# Nanobody variants against a putative bacterial transcriptional regulator

The nanobody covered a surface of helices, strands and loops on its target, a bacterial protein of a putative transcriptional regulator superfamily. This surface was rich in arginines, with a glutamate and several nonpolar side chains among them.

Target sequence: MHALPLPPERCPLARTAAILCDRWTPLILRDLARGLDRFSQLERSVRGISPKTLSTRLKQLEAAGLIRRIESDGSHRRYGLTPRGEALIPLIRAMRDYGRTWLTH

Starting nanobody: EVQLVESGGGVVQPGRSLRLSCAASGFELEYYQMHWVRQAPGKGLEWIGNISLGEPPKYNPSLKSLVTISRDDSTNTLYLQMNSLRAEDTAIYYCARLVGIGYPAPNNYWGKGTLVTVSS

The predicted pose of the binder on its target:
Amino acid sequence: MHALPLPPERCPLARTAAILCDRWTPLILRDLARGLDRFSQLERSVRGISPKTLSTRLKQLEAAGLIRRIESDGSHRRYGLTPRGEALIPLIRAMRDYGRTWLTH
Amino acid sequence: EVQLVESGGGVVQPGRSLRLSCAASGFELEYYQMHWVRQAPGKGLEWIGNISLGEPPKYNPSLKSLVTISRDDSTNTLYLQMNSLRAEDTAIYYCARLVGIGYPAPNNYWGKGTLVTVSS
Repeated sequence: MHALPLPPERCPLARTAAILCDRWTPLILRDLARGLDRFSQLERSVRGISPKTLSTRLKQLEAAGLIRRIESDGSHRRYGLTPRGEALIPLIRAMRDYGRTWLTH
Repeated sequence: EVQLVESGGGVVQPGRSLRLSCAASGFELEYYQMHWVRQAPGKGLEWIGNISLGEPPKYNPSLKSLVTISRDDSTNTLYLQMNSLRAEDTAIYYCARLVGIGYPAPNNYWGKGTLVTVSS
């Protein structure tokens, strides 16, 4: 086992930012909360995302315990927010509110 | 903490209209897909419809002509308008915030329901 550089503590903001601070993740989580829970719905609503990028992000979010696959009706896979993923929605709302005030006219 | 409280139920005569309310607290209603579901005596749950930001409400096709779902984001309240009520509309009416229809999840939230009895 190699030596581990273990700082005494890590910044909670930095750890949260590692989840939210990419172009796509806040939009995917927002749209899942809105009920857009199929791959094709998310691909359409998250403008500019490629199918490969969306697939990768969904796998990463699932591995992080923020979303889960929910039972499909037999034709399409659906995704849902976990309780841990839902806890991010207030932060995403704050991001939108800032953008509405300061970044869009 | 998330709470959903339905109100507006009671005894109504056939042919009349009724509006149910669902007061939401602990979250902003606008950010979530919300559902109305009912359960008639001795029957299973029947989905009535849902509403999400940026989409028209969706309805169970068998109920579409009888119901309208709306919301008031300023009061954080969801509504179900029901018209031309019939005896078969007698049920407990629930509002719900669900991960998915019929999907058990710890982050599903249900109100306690409000009883509507349609009786002459």

All structures and outcomes here were computed, and none was checked by experiment. Residues are numbered sequentially along each chain, without an antibody numbering scheme. Each round made one substitution in the template, the best design up to that point.

## 1. Tyr32Arg

Binder Tyr32, in CDR1, lay against target Ala33 and Ile89. With arginine there, the design scored below the template and was set aside. No reliable binding arrangement emerged, possibly because a charged group suited this nonpolar patch poorly.

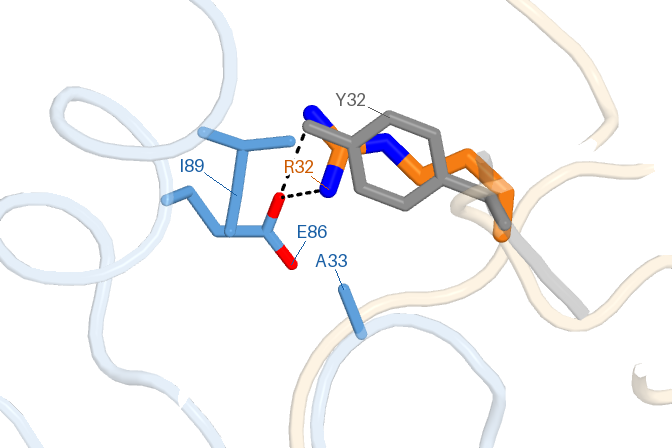
Tyr32Arg near target Ala33, Glu86 and Ile89, with the old side chain in gray, the new one in orange and target residues in blue. Only one of the repeated predictions is pictured each time, with dashes for its possible hydrogen bonds; a bond that most other predictions lack is treated as absent in the text.

## 2. Tyr31Gln

The neighboring binder residue, Tyr31, rested on target Ile89, Arg93 and Arg96 and hydrogen-bonded to Arg96. The predicted effect of glutamine was negative, so tyrosine stayed. The variant could not be placed with certainty. A neutral amide may have given up the ring's packing without offering enough in return.

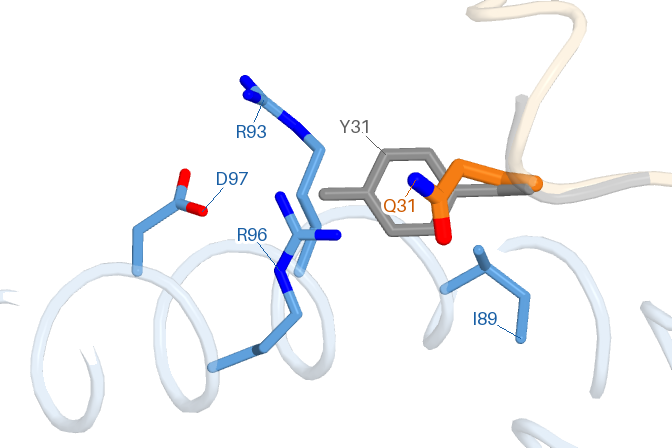
Tyr31Gln overlaid on the template's pose, with target Ile89, Arg93, Arg96 and Asp97.

## 3. Tyr32Trp

Tryptophan replaced binder Tyr32, which contacted target Ala33 and Ile89. The variant ranked far higher and became the template.

Trp32 kept those contacts and also reached target Leu81 and Glu86. Elsewhere, binder Leu53 settled against target Arg34, while binder Asn107 lost its packing against target Glu86 but kept the hydrogen bond. The larger indole ring probably filled this largely nonpolar patch more completely.

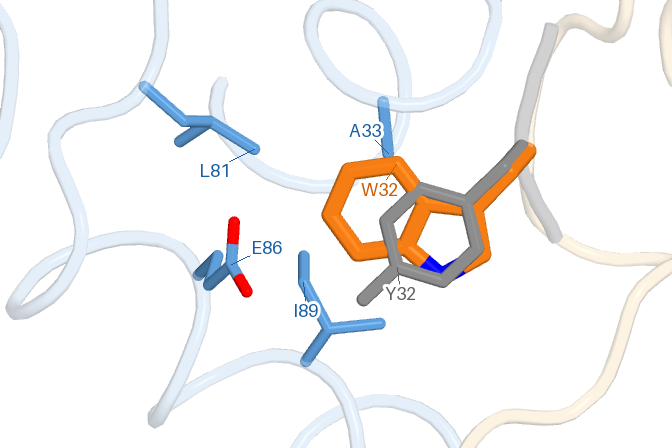
Tyr32Trp with target Ala33, Leu81, Glu86 and Ile89.

## 4. Tyr31Arg

Binder Tyr31 now lay along target Arg93 and Arg96, still hydrogen-bonded to the latter. Arginine was predicted to be strongly deleterious and was not kept. The complex was poorly defined, plausibly because the added positive charge was repelled by the target's arginines.

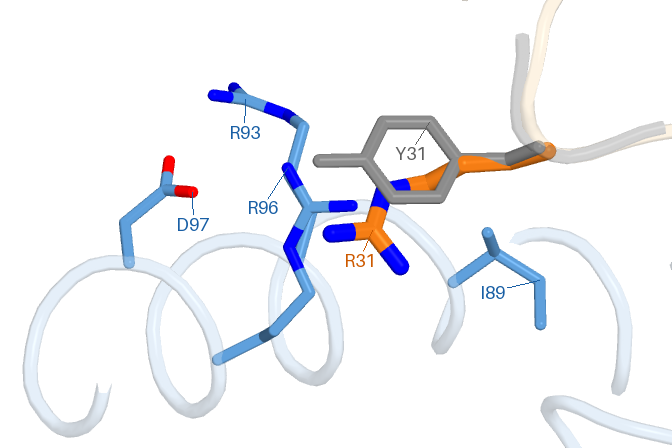
Tyr31Arg overlaid on the template's pose, with target Ile89, Arg93, Arg96 and Asp97.

## 5. Asn107Trp

In CDR3, binder Asn107 touched target Pro83 and hydrogen-bonded to target Glu86 and the backbone of Leu81. The tryptophan variant scored far below the template and was dropped. It had no dependable placement, and the bulky ring probably could not reproduce the small amide's hydrogen bonds in the same space.

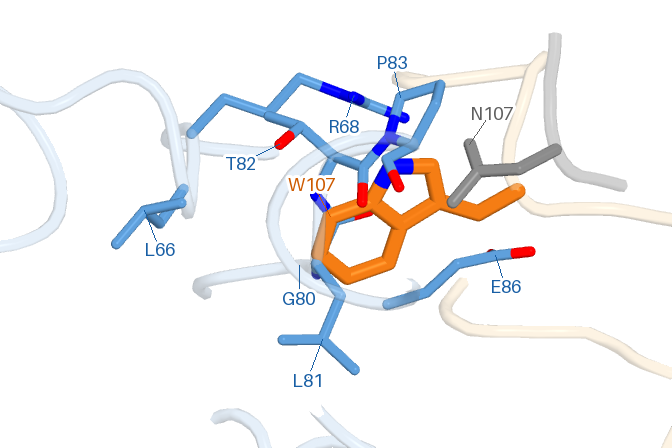
Asn107Trp overlaid on the template's pose, with target residues including Leu81, Pro83 and Glu86.

## 6. Arg97Glu

Binder Arg97, also in CDR3, formed a salt bridge with target Glu86. Reversing its charge had a large negative predicted effect, and the template stood. The binding geometry became uncertain, likely because an attractive pair had been replaced by two carboxylates that repel each other.

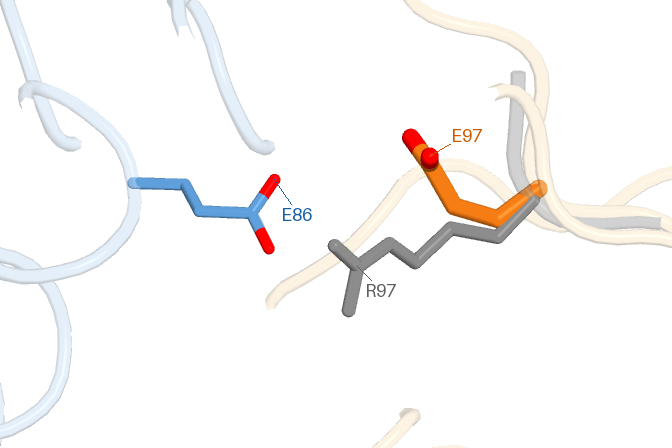
Arg97Glu overlaid on the template's pose, with target Glu86.

## 7. Gln33Val

Binder Gln33, in CDR1, lay against target Gly35 and shared a backbone-to-backbone hydrogen bond with target Ala33. Valine ranked far lower and was discarded. No clear complex was predicted. Valine has the same backbone groups, but its branching close to the main chain may have disturbed their approach to the target.

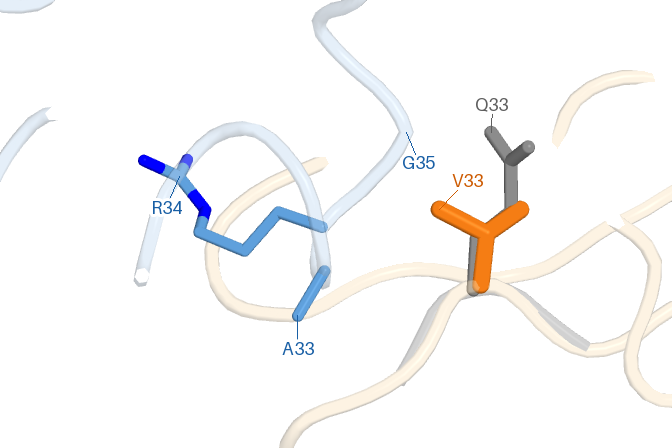
Gln33Val overlaid on the template's pose, with target Ala33, Arg34 and Gly35.

## 8. Leu53Glu

In CDR2, binder Leu53 leaned on target Arg34 and hydrogen-bonded to it through the binder's backbone. Glutamate was predicted to be beneficial and was carried forward with Trp32.

Glu53 kept the backbone hydrogen bond and exchanged the packing for a salt bridge with target Arg96. A negative charge probably suited these arginine-rich surroundings better than a hydrocarbon did.

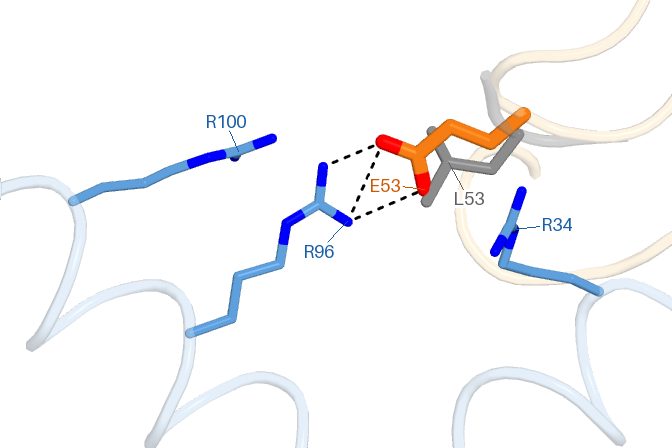
Leu53Glu with target Arg34, Arg96 and Arg100.

## 9. Glu28Trp

Binder Glu28, in CDR1, lay against target Arg93 and formed a salt bridge with it. The predicted effect of tryptophan was roughly neutral, and the template kept glutamate.

Trp28 still touched Arg93, without the charge pairing. Binder Tyr31 gained contact with target Ile89, while binder Glu30 lost a salt bridge to target Arg100. Added packing may have offset the lost ionic contacts.

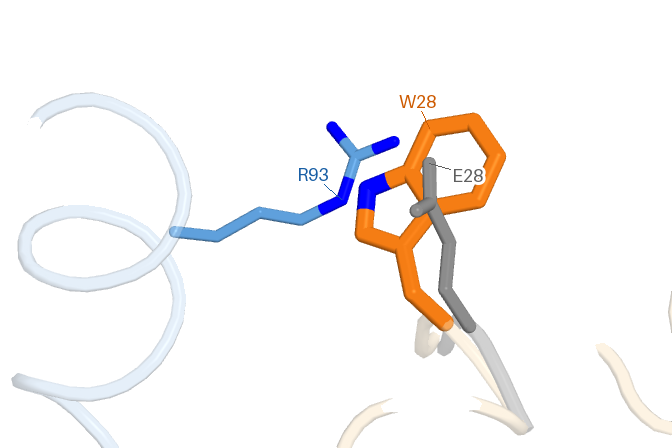
Glu28Trp with target Arg93.

## 10. Arg97Gln

Glutamine took the place of binder Arg97, the salt-bridge partner of target Glu86. This design scored far below the template and was not retained. Its position on the target was unresolved. Since glutamine is neutral, losing arginine's charge or reach seemed costly even without added repulsion.

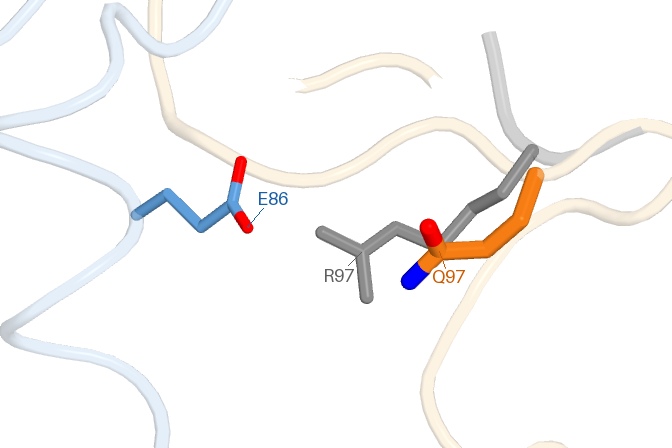
Arg97Gln overlaid on the template's pose, with target Glu86.

## 11. Arg97Asn

The same binder arginine, paired with target Glu86, was changed to asparagine. The substitution was predicted to be strongly deleterious, leaving Arg97 in place. No trustworthy complex resulted. Short and uncharged, asparagine presumably could not replace the salt bridge.

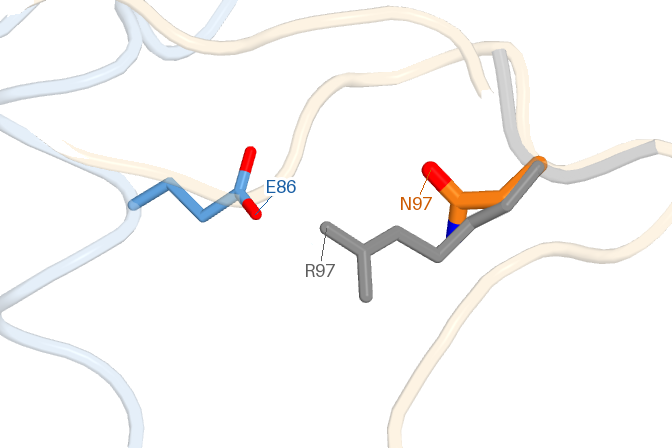
Arg97Asn overlaid on the template's pose, with target Glu86.

## 12. Val99Tyr

Binder Val99, in CDR3, sat against Ile70 and Gly80 of the target. Tyrosine ranked lower, so valine remained.

Tyr99 kept those contacts, reached target Leu81 and Glu86, and hydrogen-bonded to Glu86 and, through its own backbone, to target Arg78. However, binder Tyr103 lost its hydrogen bond and packing with target Arg68, and binder Glu30 lost its salt bridge to target Arg100. Accommodating the ring may have cost more across the interface than it gained locally.

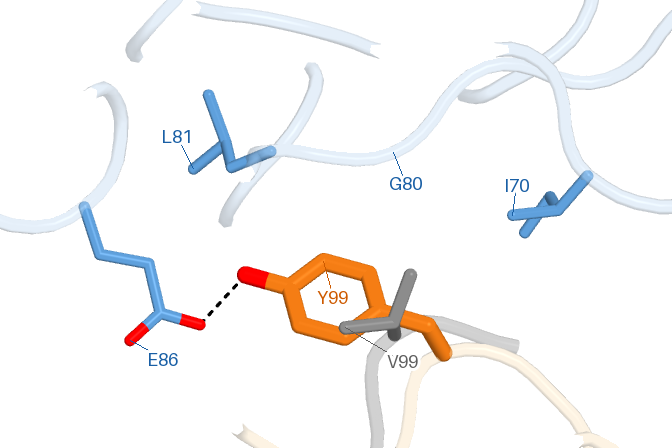
Val99Tyr with target Ile70, Gly80, Leu81 and Glu86.

## 13. Tyr109Ser

At the end of CDR3, binder Tyr109 only grazed target Glu86. The predicted effect of serine was strongly negative, and the template was unchanged. The variant found no well-defined position. So slight a contact did not explain the result, though the ring may have supported the binder's own loop.

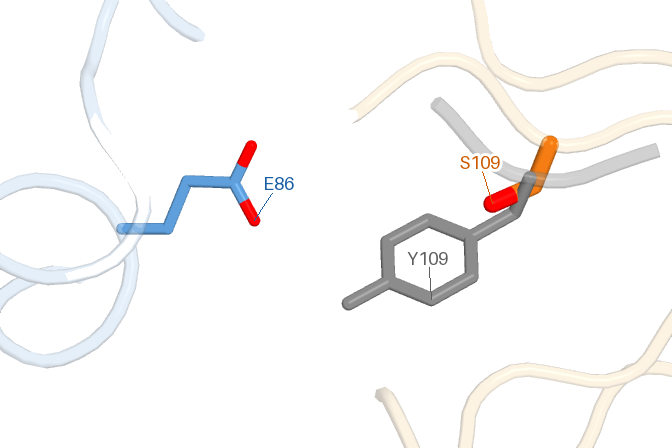
Tyr109Ser with target Glu86.

## 14. Trp32Met

Binder Trp32 was nestled among target Ala33, Leu81, Glu86 and Ile89. With methionine, the design ranked far lower and was set aside. Met32 still met Ala33 and Glu86 but no longer reached Leu81 or Ile89. Hydrophobicity alone was apparently insufficient, as a slim, flexible chain covered less of the patch than the broad ring.

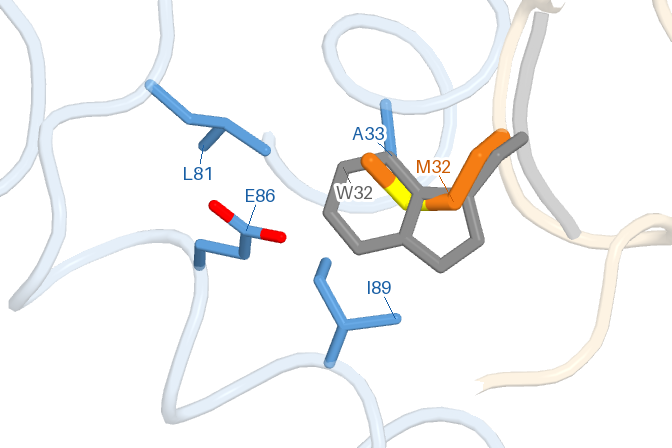
Trp32Met with target Ala33, Leu81, Glu86 and Ile89.

## 15. Asn107Arg

Arginine replaced binder Asn107, which sat by target Pro83 and hydrogen-bonded to target Glu86 and the Leu81 backbone. The variant scored far below the template and was dropped. Its binding mode was uncertain. Although its charge complemented Glu86, arginine was probably too long to preserve the amide's geometry.

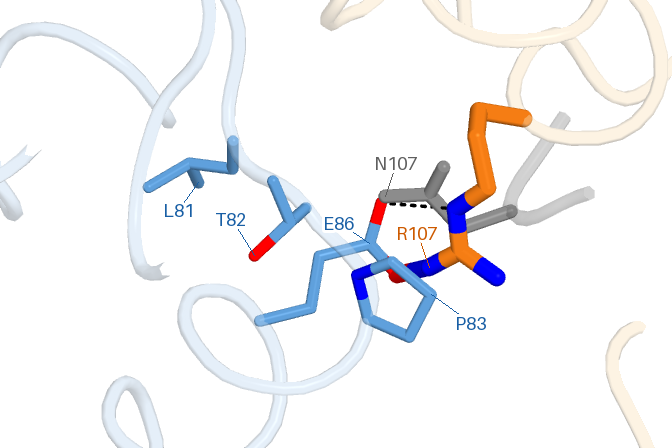
Asn107Arg with target Leu81, Thr82, Pro83 and Glu86.

## 16. Tyr31Asp

In this template, binder Tyr31 rested against target Arg93 and Arg96. The aspartate variant scored above the template and replaced it.

Asp31 formed salt bridges with both arginines and made close contact with target Ile89 and Arg93. Binder Glu30 gained a salt bridge to Arg93, and binder Gln33 and Ser52 gained packing against target Arg34. Binder Glu53 lost its backbone hydrogen bond to Arg34 and its salt bridge to Arg96. Together with the glutamine and arginine results, this suggested that negative charge at position 31 could more than repay the loss of the ring.

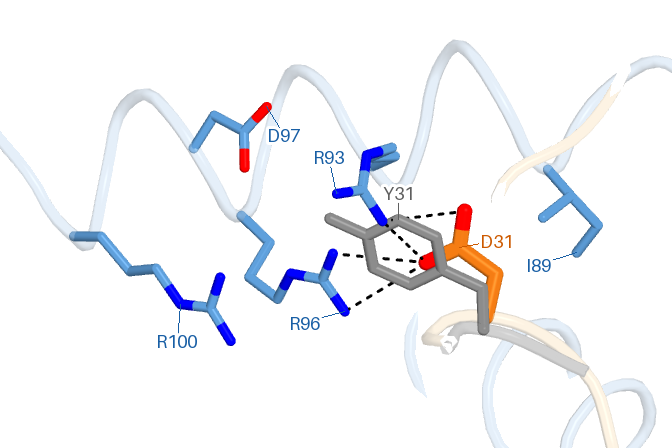
Tyr31Asp with target Ile89, Arg93, Arg96, Asp97 and Arg100.

## 17. Tyr109Pro

Binder Tyr109, in marginal contact with target Glu86, was changed to proline. This was predicted to be strongly deleterious, and tyrosine stayed.

Pro109 had no consistent contact with the target. Binder Val99 and Tyr103 both lost target Ile70, and binder Asn107 lost its hydrogen bond to the target's Leu81 backbone. These distant losses, along with the serine result, suggested that Tyr109 helped hold CDR3 in shape.

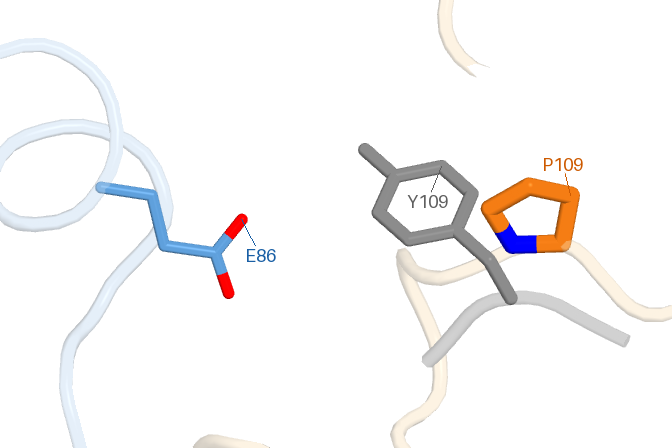
Tyr109Pro with target Glu86.

## The final design and the target's preferences

The best design of the series came from round 16 and carried Tyr31Asp/Tyr32Trp/Leu53Glu. It ranked far higher than the starting nanobody, and its interface was predicted with confidence.

Final nanobody: EVQLVESGGGVVQPGRSLRLSCAASGFELEDWQMHWVRQAPGKGLEWIGNISEGEPPKYNPSLKSLVTISRDDSTNTLYLQMNSLRAEDTAIYYCARLVGIGYPAPNNYWGKGTLVTVSS

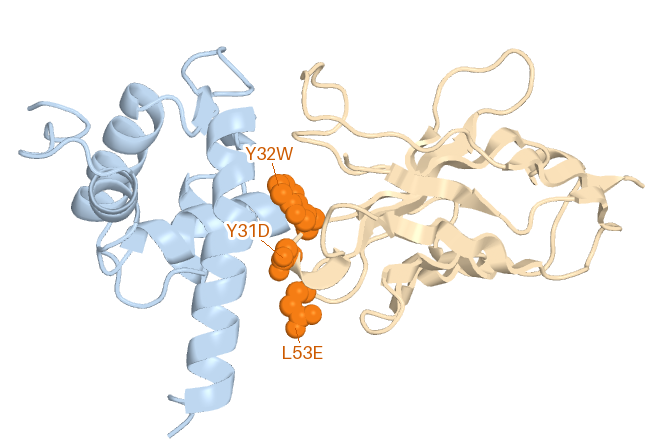
The final complex, with the target in pale blue, the binder in pale orange and side chains that differ from the start as orange spheres.

The predictions favored a broad aromatic side chain at binder position 32, where tryptophan covered target Ala33, Leu81, Glu86 and Ile89. Beside it they favored acidic residues, with binder Asp31 and Glu30 together engaging target Arg93, Arg96 and Arg100. Glutamate was also preferred to leucine at binder position 53, although in the final design it only lay against target Arg34. Binder position 28 accepted either glutamate or tryptophan.

Around target Glu86, the predictions favored a long, positive side chain at binder position 97 and a compact, hydrogen-bonding amide at 107. They also favored keeping binder Gln33 beside target Gly35, the small Val99 against target Ile70, and Tyr109 as a likely support for CDR3.

On this evidence, the binder changes to avoid were arginine or glutamine at 31, a flexible chain at 32, valine at 33, loss of the positive charge at 97, extra bulk at 99 or 107, and removal of the ring at 109.